Researcher: The target is a bacterial HicA family toxin from a type II toxin-antitoxin system: MPLKPLHFREVIRKLEAAGFEEISQKGSHVKFGKSTDEGTLTAIVPRYREITIGTLGSILRQAGISVEEFNAL

The starting antibody Fv, numbered sequentially along each chain, is: VH: QVQLVQSGAEVKKPGASVKVSCKAFGYTFRRKLIHWVRQAPGQGLEWVGWIFPYNGETNYAQKFQGRVTMTRDTSISTAYMELSRLRSDDTAVYYCARAFSVETEEEIWGQGTMVTVSS VL: DIQMTQSPSSVSASVGDRVTIACRASESVEEFLNWYQQRPGKAPQLLIYAADNLASGVPSRFSGSGSGTDFTLTINSLQPEDFATYYCQQYFGFPRTFGGGTKLEIK

Here is the predicted structure of the unmutated complex.
Amino acid sequence: MPLKPLHFREVIRKLEAAGFEEISQKGSHVKFGKSTDEGTLTAIVPRYREITIGTLGSILRQAGISVEEFNAL
Amino acid sequence: QVQLVQSGAEVKKPGASVKVSCKAFGYTFRRKLIHWVRQAPGQGLEWVGWIFPYNGETNYAQKFQGRVTMTRDTSISTAYMELSRLRSDDTAVYYCARAFSVETEEEIWGQGTMVTVSS
Amino acid sequence: DIQMTQSPSSVSASVGDRVTIACRASESVEEFLNWYQQRPGKAPQLLIYAADNLASGVPSRFSGSGSGTDFTLTINSLQPEDFATYYCQQYFGFPRTFGGGTKLEIK
């Protein structure tokens, strides 16, 4: 199943469902983190009504989450 | 109001186990990580690990791996930390803490549970 | 583990003083640094998050600064309620680690 544009609240909900926690907010951007015994994963989510497929791809790469995993959240 | 309420103080002998509970109020329990932190008397703070109540995923500091088990019961909004094979240097106040929220700029801590391990 | 070194371990000060507490990480933690205040017999309370942001309800006399390895908590015009122990905590690496604490006492 391919990625589709999403509202930032849905992106945040999915990251939280993957065990990420909010770290800080700078302007319209929220930084998320997940500390694991293999290292810390981070991702930055802009608070936009529509997060483009390109931006989603970047967020997923930062978070270490596959498209399949993300779509299942 | 958001709060975390922990179980009462425990006195244990070396070799026993203890299970501390942390009941959440005033927010969606399964959406936020719960961290566990301990503090030996007169000492600093030490991070034990976290549990994600949504799916039960855990991560423990290596020091506690093999002795700590974190669980939750989402039906009663309660997280648990169990520490086994207790020894005297496990004597500490154990805190649960709900992960930070940028919306409220708050991190919520329980009141702490004193666990005393003595022969 | 990332070691967090706080200095001084204790400080004696008077109401109205300016106090500065330092925290040094053994390797970069970027801005992933919190400060906590703990009053005797109470749980820690978040004071500063992400190095320099005040948590909810924290008075403006508190400020945080720094990034990477060197961080500072400053209290301007010390008040009676500020006599407590202060801890830094990094959450960049695994495990999360705290500094050893700085006890702020009344002179």

Modeller: All structures and outcomes here come from computation rather than experiment.

Researcher: Light Phe94, in CDR-L3, rests against target Ser35, Thr36 and Asp37. Suppose someone swaps in Phe94→His. Is that an upgrade for binding?

Modeller: No, the prediction is more of a wash. Histidine loses Ser35 but still covers the other two, so a smaller, polar ring seems adequate. Phenylalanine stays.

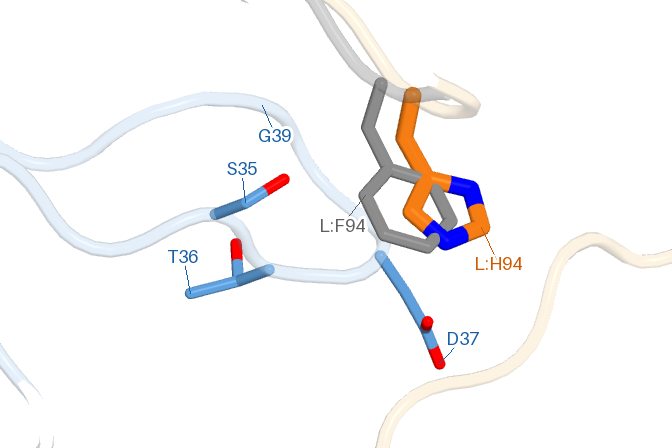
Light Phe94→His, with the old side chain gray, the new one orange, and target Ser35, Thr36, Asp37 and Gly39 blue. Each close-up shows one of several predicted models, with close polar atoms joined by dashes; the text follows the consensus of the predictions, so the two can differ.

Researcher: Heavy Phe100, in CDR-H3, contacts target Ile23, and light Arg96 forms a salt bridge with target Glu21. Any binding penalty from Phe100→Leu with Arg96→Asn?

Modeller: Yes, a large predicted penalty, with no reliable bound arrangement. An aromatic ring and a charge pair disappear together, so their effects cannot be separated.

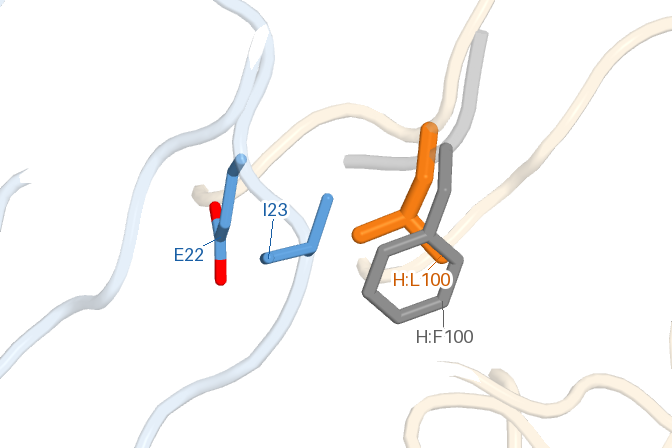
Heavy Phe100→Leu beside target Glu22 and Ile23.

Researcher: Light Phe92 hydrogen-bonds through its backbone to target Thr40. Could Phe92→Val cost the binder some grip?

Modeller: Yes, the modelled grip loosens, and the placement becomes uncertain. Valine has the same backbone groups, but its branching near the main chain may disturb the loop.

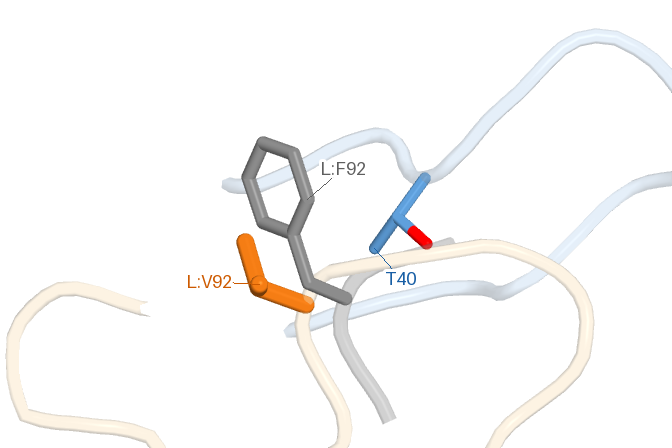
Light Phe92→Val beside target Thr40.

Researcher: Heavy Ser101 grazes target Glu22, while light Gly93 just brushes target Ser35 and Thr40. Would a mutant with Ser101→Asp and Gly93→Glu bind weaker than the running best, or stronger?

Modeller: Much weaker, by prediction, without a dependable complex. The added negative charges may be repelled by target acids such as Glu22 and Asp37, though neither substitution is isolated.

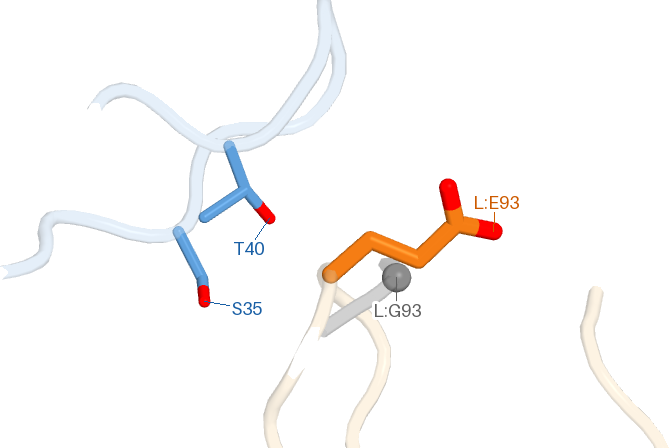
Light Gly93→Glu, laid onto the earlier design's pose, with target Ser35 and Thr40.

Researcher: Heavy Val102 nestles among target Glu22, Ser24, Gln25 and Val30, with a backbone hydrogen bond to Glu22. Would Val102→Thr be preferred for engaging the target?

Modeller: No, the running best is predicted to bind better, and the mutant cannot be placed reliably. Threonine is similar in shape, so the cost may come from burying a hydroxyl in place of a methyl.

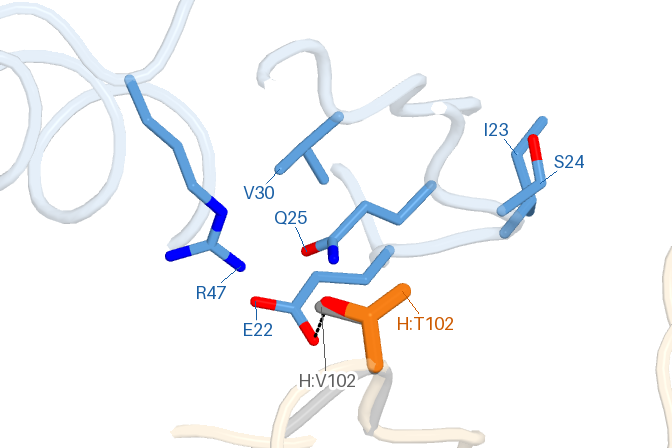
Heavy Val102→Thr among target Glu22, Ser24, Gln25 and Val30.

Researcher: Heavy Lys32, in CDR-H1, forms salt bridges with target Glu16 and Glu22. Would Lys32→Glu be an upgrade?

Modeller: No, a large predicted downgrade, leaving no trustworthy pose. Reversing the charge between those acids probably turns attraction into repulsion.

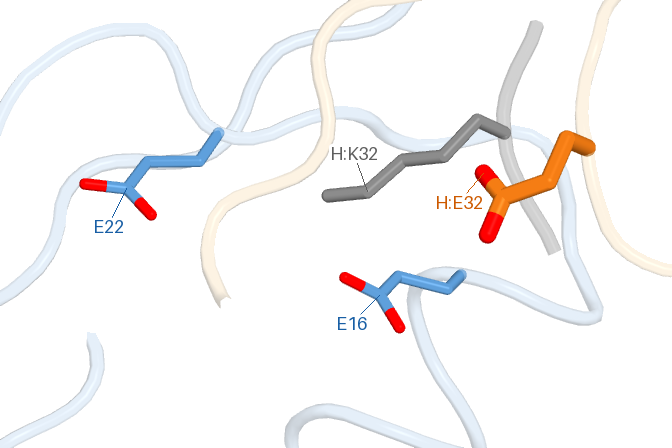
Heavy Lys32→Glu with target Glu16 and Glu22.

Researcher: Back to light Phe92 and its backbone bond to target Thr40. Any penalty from Phe92→His?

Modeller: None; it's a predicted bonus, and this becomes the running best. Histidine keeps that bond, adds a side-chain hydrogen bond to Thr40, and lies against target Gly39 and Thr40. Light Phe32 also reaches Thr40. A polar ring apparently suits this strand, even though heavy Trp50 and Glu57 lose target Lys34, and heavy Phe52 loses target Gly19.

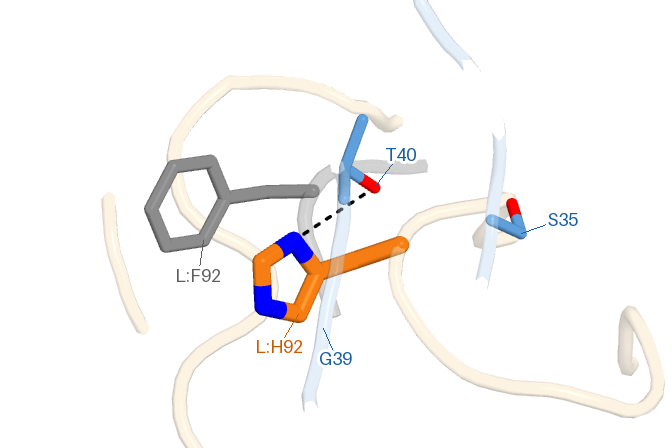
Light Phe92→His with target Ser35, Gly39 and Thr40.

Researcher: Light Glu31, in CDR-L1, makes a salt bridge with target Lys31. Could Glu31→Asp cost some grip?

Modeller: Yes, the computed grip loosens. The bridge survives and some heavy-chain contacts return, but heavy Val102 loses target Gln25, and light Tyr91 and His92 each lose a hydrogen bond, to target Ser35 and Thr40 respectively. The shorter acid may pull the interface out of alignment.

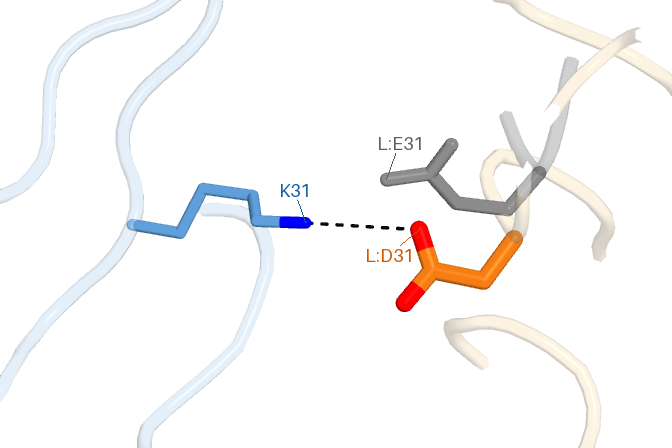
Light Glu31→Asp beside target Lys31.

Researcher: Light Gly93 now only skims target Ser35 and Thr36. Would Gly93→Lys bind weaker or stronger?

Modeller: Stronger, the prediction says, so it joins light His92 in the running best. Lysine lies along target Asp37, Glu38 and Gly39. Its length and positive charge probably suit that acidic loop, although no salt bridge appears.

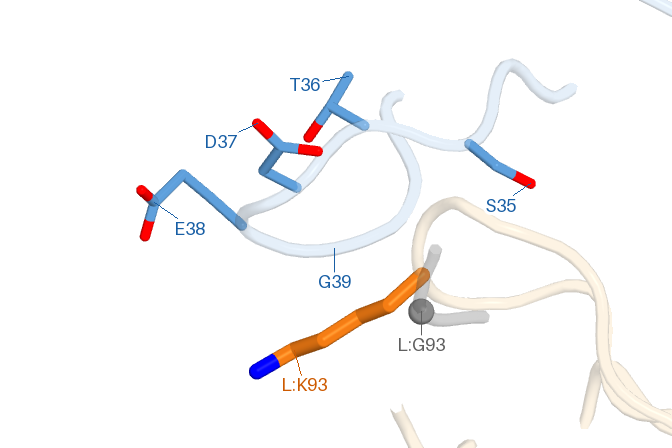
Light Gly93→Lys with the target stretch from Ser35 to Gly39.

Researcher: Light Ala50, in CDR-L2, hardly reaches target Ile23. Would Ala50→Asp be preferred over the running best?

Modeller: No, the running best is expected to bind far better. Aspartate presses against Ile23, probably stranding a charge on a hydrophobic surface. Elsewhere, light Lys93 loses target Asp37, while heavy Tyr54 gains target Ala17.

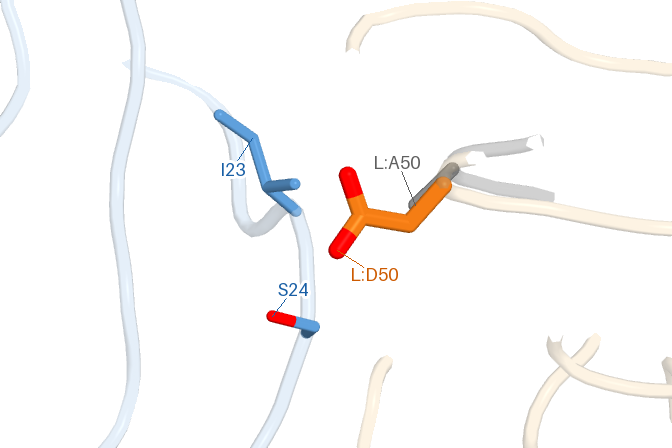
Light Ala50→Asp beside target Ile23 and Ser24.

Researcher: Heavy Tyr54, in CDR-H2, touches and hydrogen-bonds to target Arg13, and heavy Val102 still meets target Glu22, Ser24, Gln25 and Val30. Suppose someone combines Tyr54→Phe and Val102→Leu. An upgrade?

Modeller: No, a predicted downgrade. Phe54 rests on target Ala17 instead, and Leu102 keeps its backbone bond but loses Val30. The missing hydroxyl or a poorer leucine fit could be responsible, despite some added packing elsewhere.

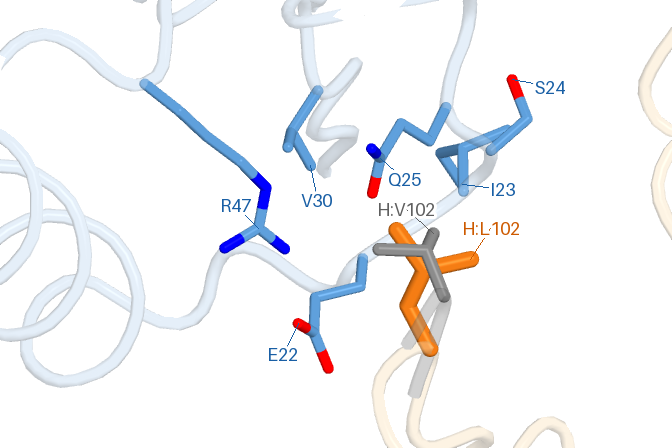
Heavy Val102→Leu among target Glu22, Ser24, Gln25 and Val30.

Researcher: Heavy Phe52 leans on target Glu16 and Ala17. Light Tyr91 contacts target Ile23 and bonds through its backbone to target Ser35. Any penalty from Phe52→Asn with Tyr91→Phe?

Modeller: None; it's a large predicted bonus, and both carry forward. Asn52 hydrogen-bonds to the backbone of Ala17 in the target's helix, while Phe91 keeps tyrosine's contacts. Heavy Arg31, Leu33 and Trp50 gain packing against target Arg13, Gly19 and Lys34 respectively. Asparagine may let the heavy chain settle closer, and phenylalanine may better suit Ile23, but the credit belongs to the pair.

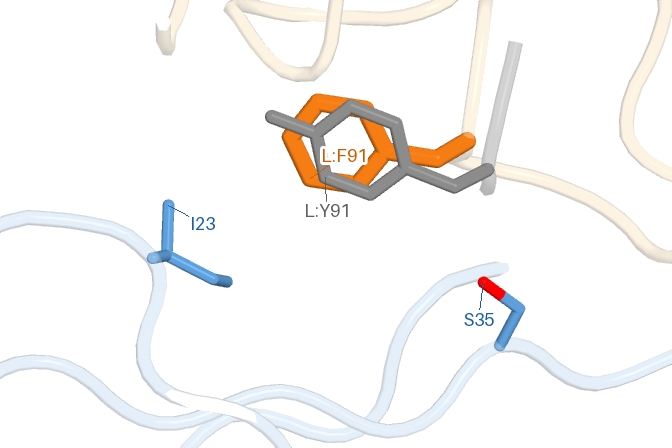
Light Tyr91→Phe with target Ile23 and Ser35.

Researcher: Heavy Arg31 now touches target Arg13 and forms a salt bridge with target Glu16. Could Arg31→Lys cost some grip?

Modeller: No, the predicted grip stays about as before, and arginine remains. Lysine touches Glu16 but loses the bridge and the Arg13 contact, which suggests those interactions are dispensable.

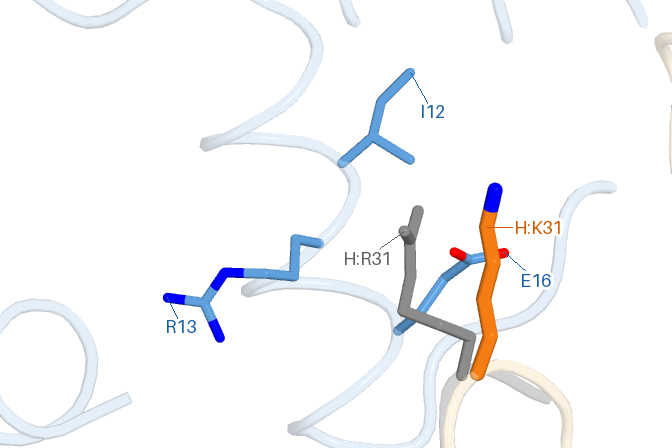
Heavy Arg31→Lys with target Ile12, Arg13 and Glu16.

Researcher: Heavy Tyr54 now rests on target Ala17. Would Tyr54→Phe alone bind weaker or stronger?

Modeller: Probably neither; the predictions are roughly equal, so tyrosine stays. Phenylalanine keeps that contact, implying the hydroxyl adds little. This points toward heavy Leu102 as the earlier problem, though Tyr54 has a different partner in that comparison.

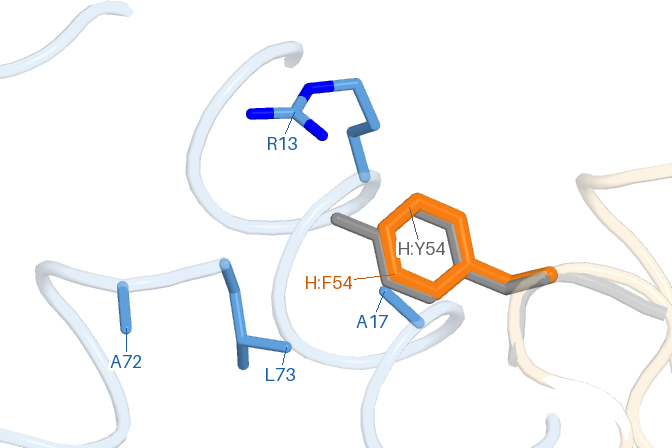
Heavy Tyr54→Phe with target Arg13, Ala17, Ala72 and Leu73.

Researcher: Heavy Ser101 still only grazes target Glu22. Would Ser101→Asn be preferred?

Modeller: No; neither is predicted to bind better, and serine stays. Asparagine is just as peripheral. Heavy Glu103 gains a salt bridge with target Arg47, without evident benefit.

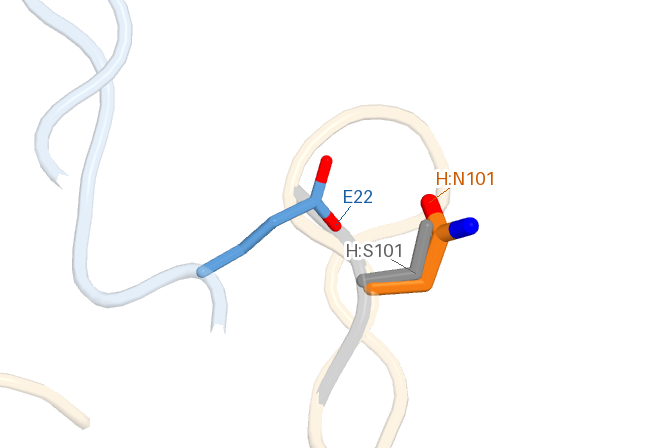
Heavy Ser101→Asn beside target Glu22.

Researcher: Which design ranks best overall?

Modeller: The one with heavy Phe52→Asn and light Tyr91→Phe, Phe92→His and Gly93→Lys. It is predicted to bind far better than the start, with a confidently modelled interface: VH: QVQLVQSGAEVKKPGASVKVSCKAFGYTFRRKLIHWVRQAPGQGLEWVGWINPYNGETNYAQKFQGRVTMTRDTSISTAYMELSRLRSDDTAVYYCARAFSVETEEEIWGQGTMVTVSS VL: DIQMTQSPSSVSASVGDRVTIACRASESVEEFLNWYQQRPGKAPQLLIYAADNLASGVPSRFSGSGSGTDFTLTINSLQPEDFATYYCQQFHKFPRTFGGGTKLEIK

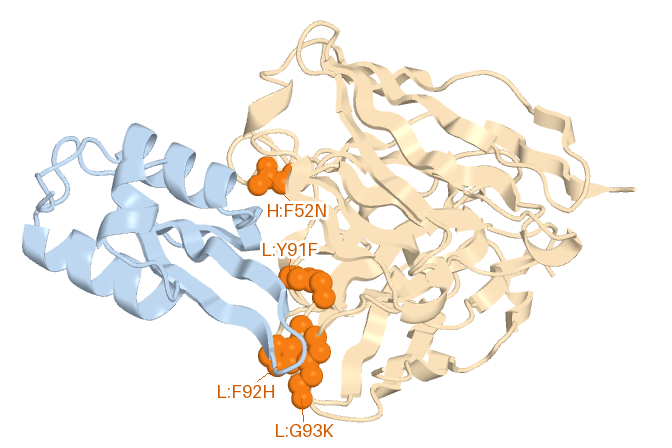
The final complex, with the target pale blue, the binder pale orange, and side chains that differ from the start as orange spheres.

Researcher: What does this target want from a binder?

Modeller: The predictions favor positive side chains facing its acids: heavy Lys32 at target Glu16 and Glu22, light Lys93 along target Asp37 and Glu38, and probably light Arg96 at target Glu21. Opposite target Lys31, they prefer the longer acid, light Glu31.

They also favor nonpolar cover on the target's strands, with heavy Phe100 and light Phe32 and Phe91 around target Ile23, and compact heavy Val102 reaching target Val30. Hydrogen-bonding side chains fit at light His92, against target Thr40, and heavy Asn52, against target Ala17, though the latter's benefit is seen only alongside light Phe91.

Conservative substitutions at heavy 31, 54 and 101, or histidine at light 94, make little predicted difference. The changes to avoid are acids at heavy 32 or light 50, acids together at heavy 101 and light 93, valine at light 92, threonine and possibly leucine at heavy 102, and losing heavy Phe100 and light Arg96 together.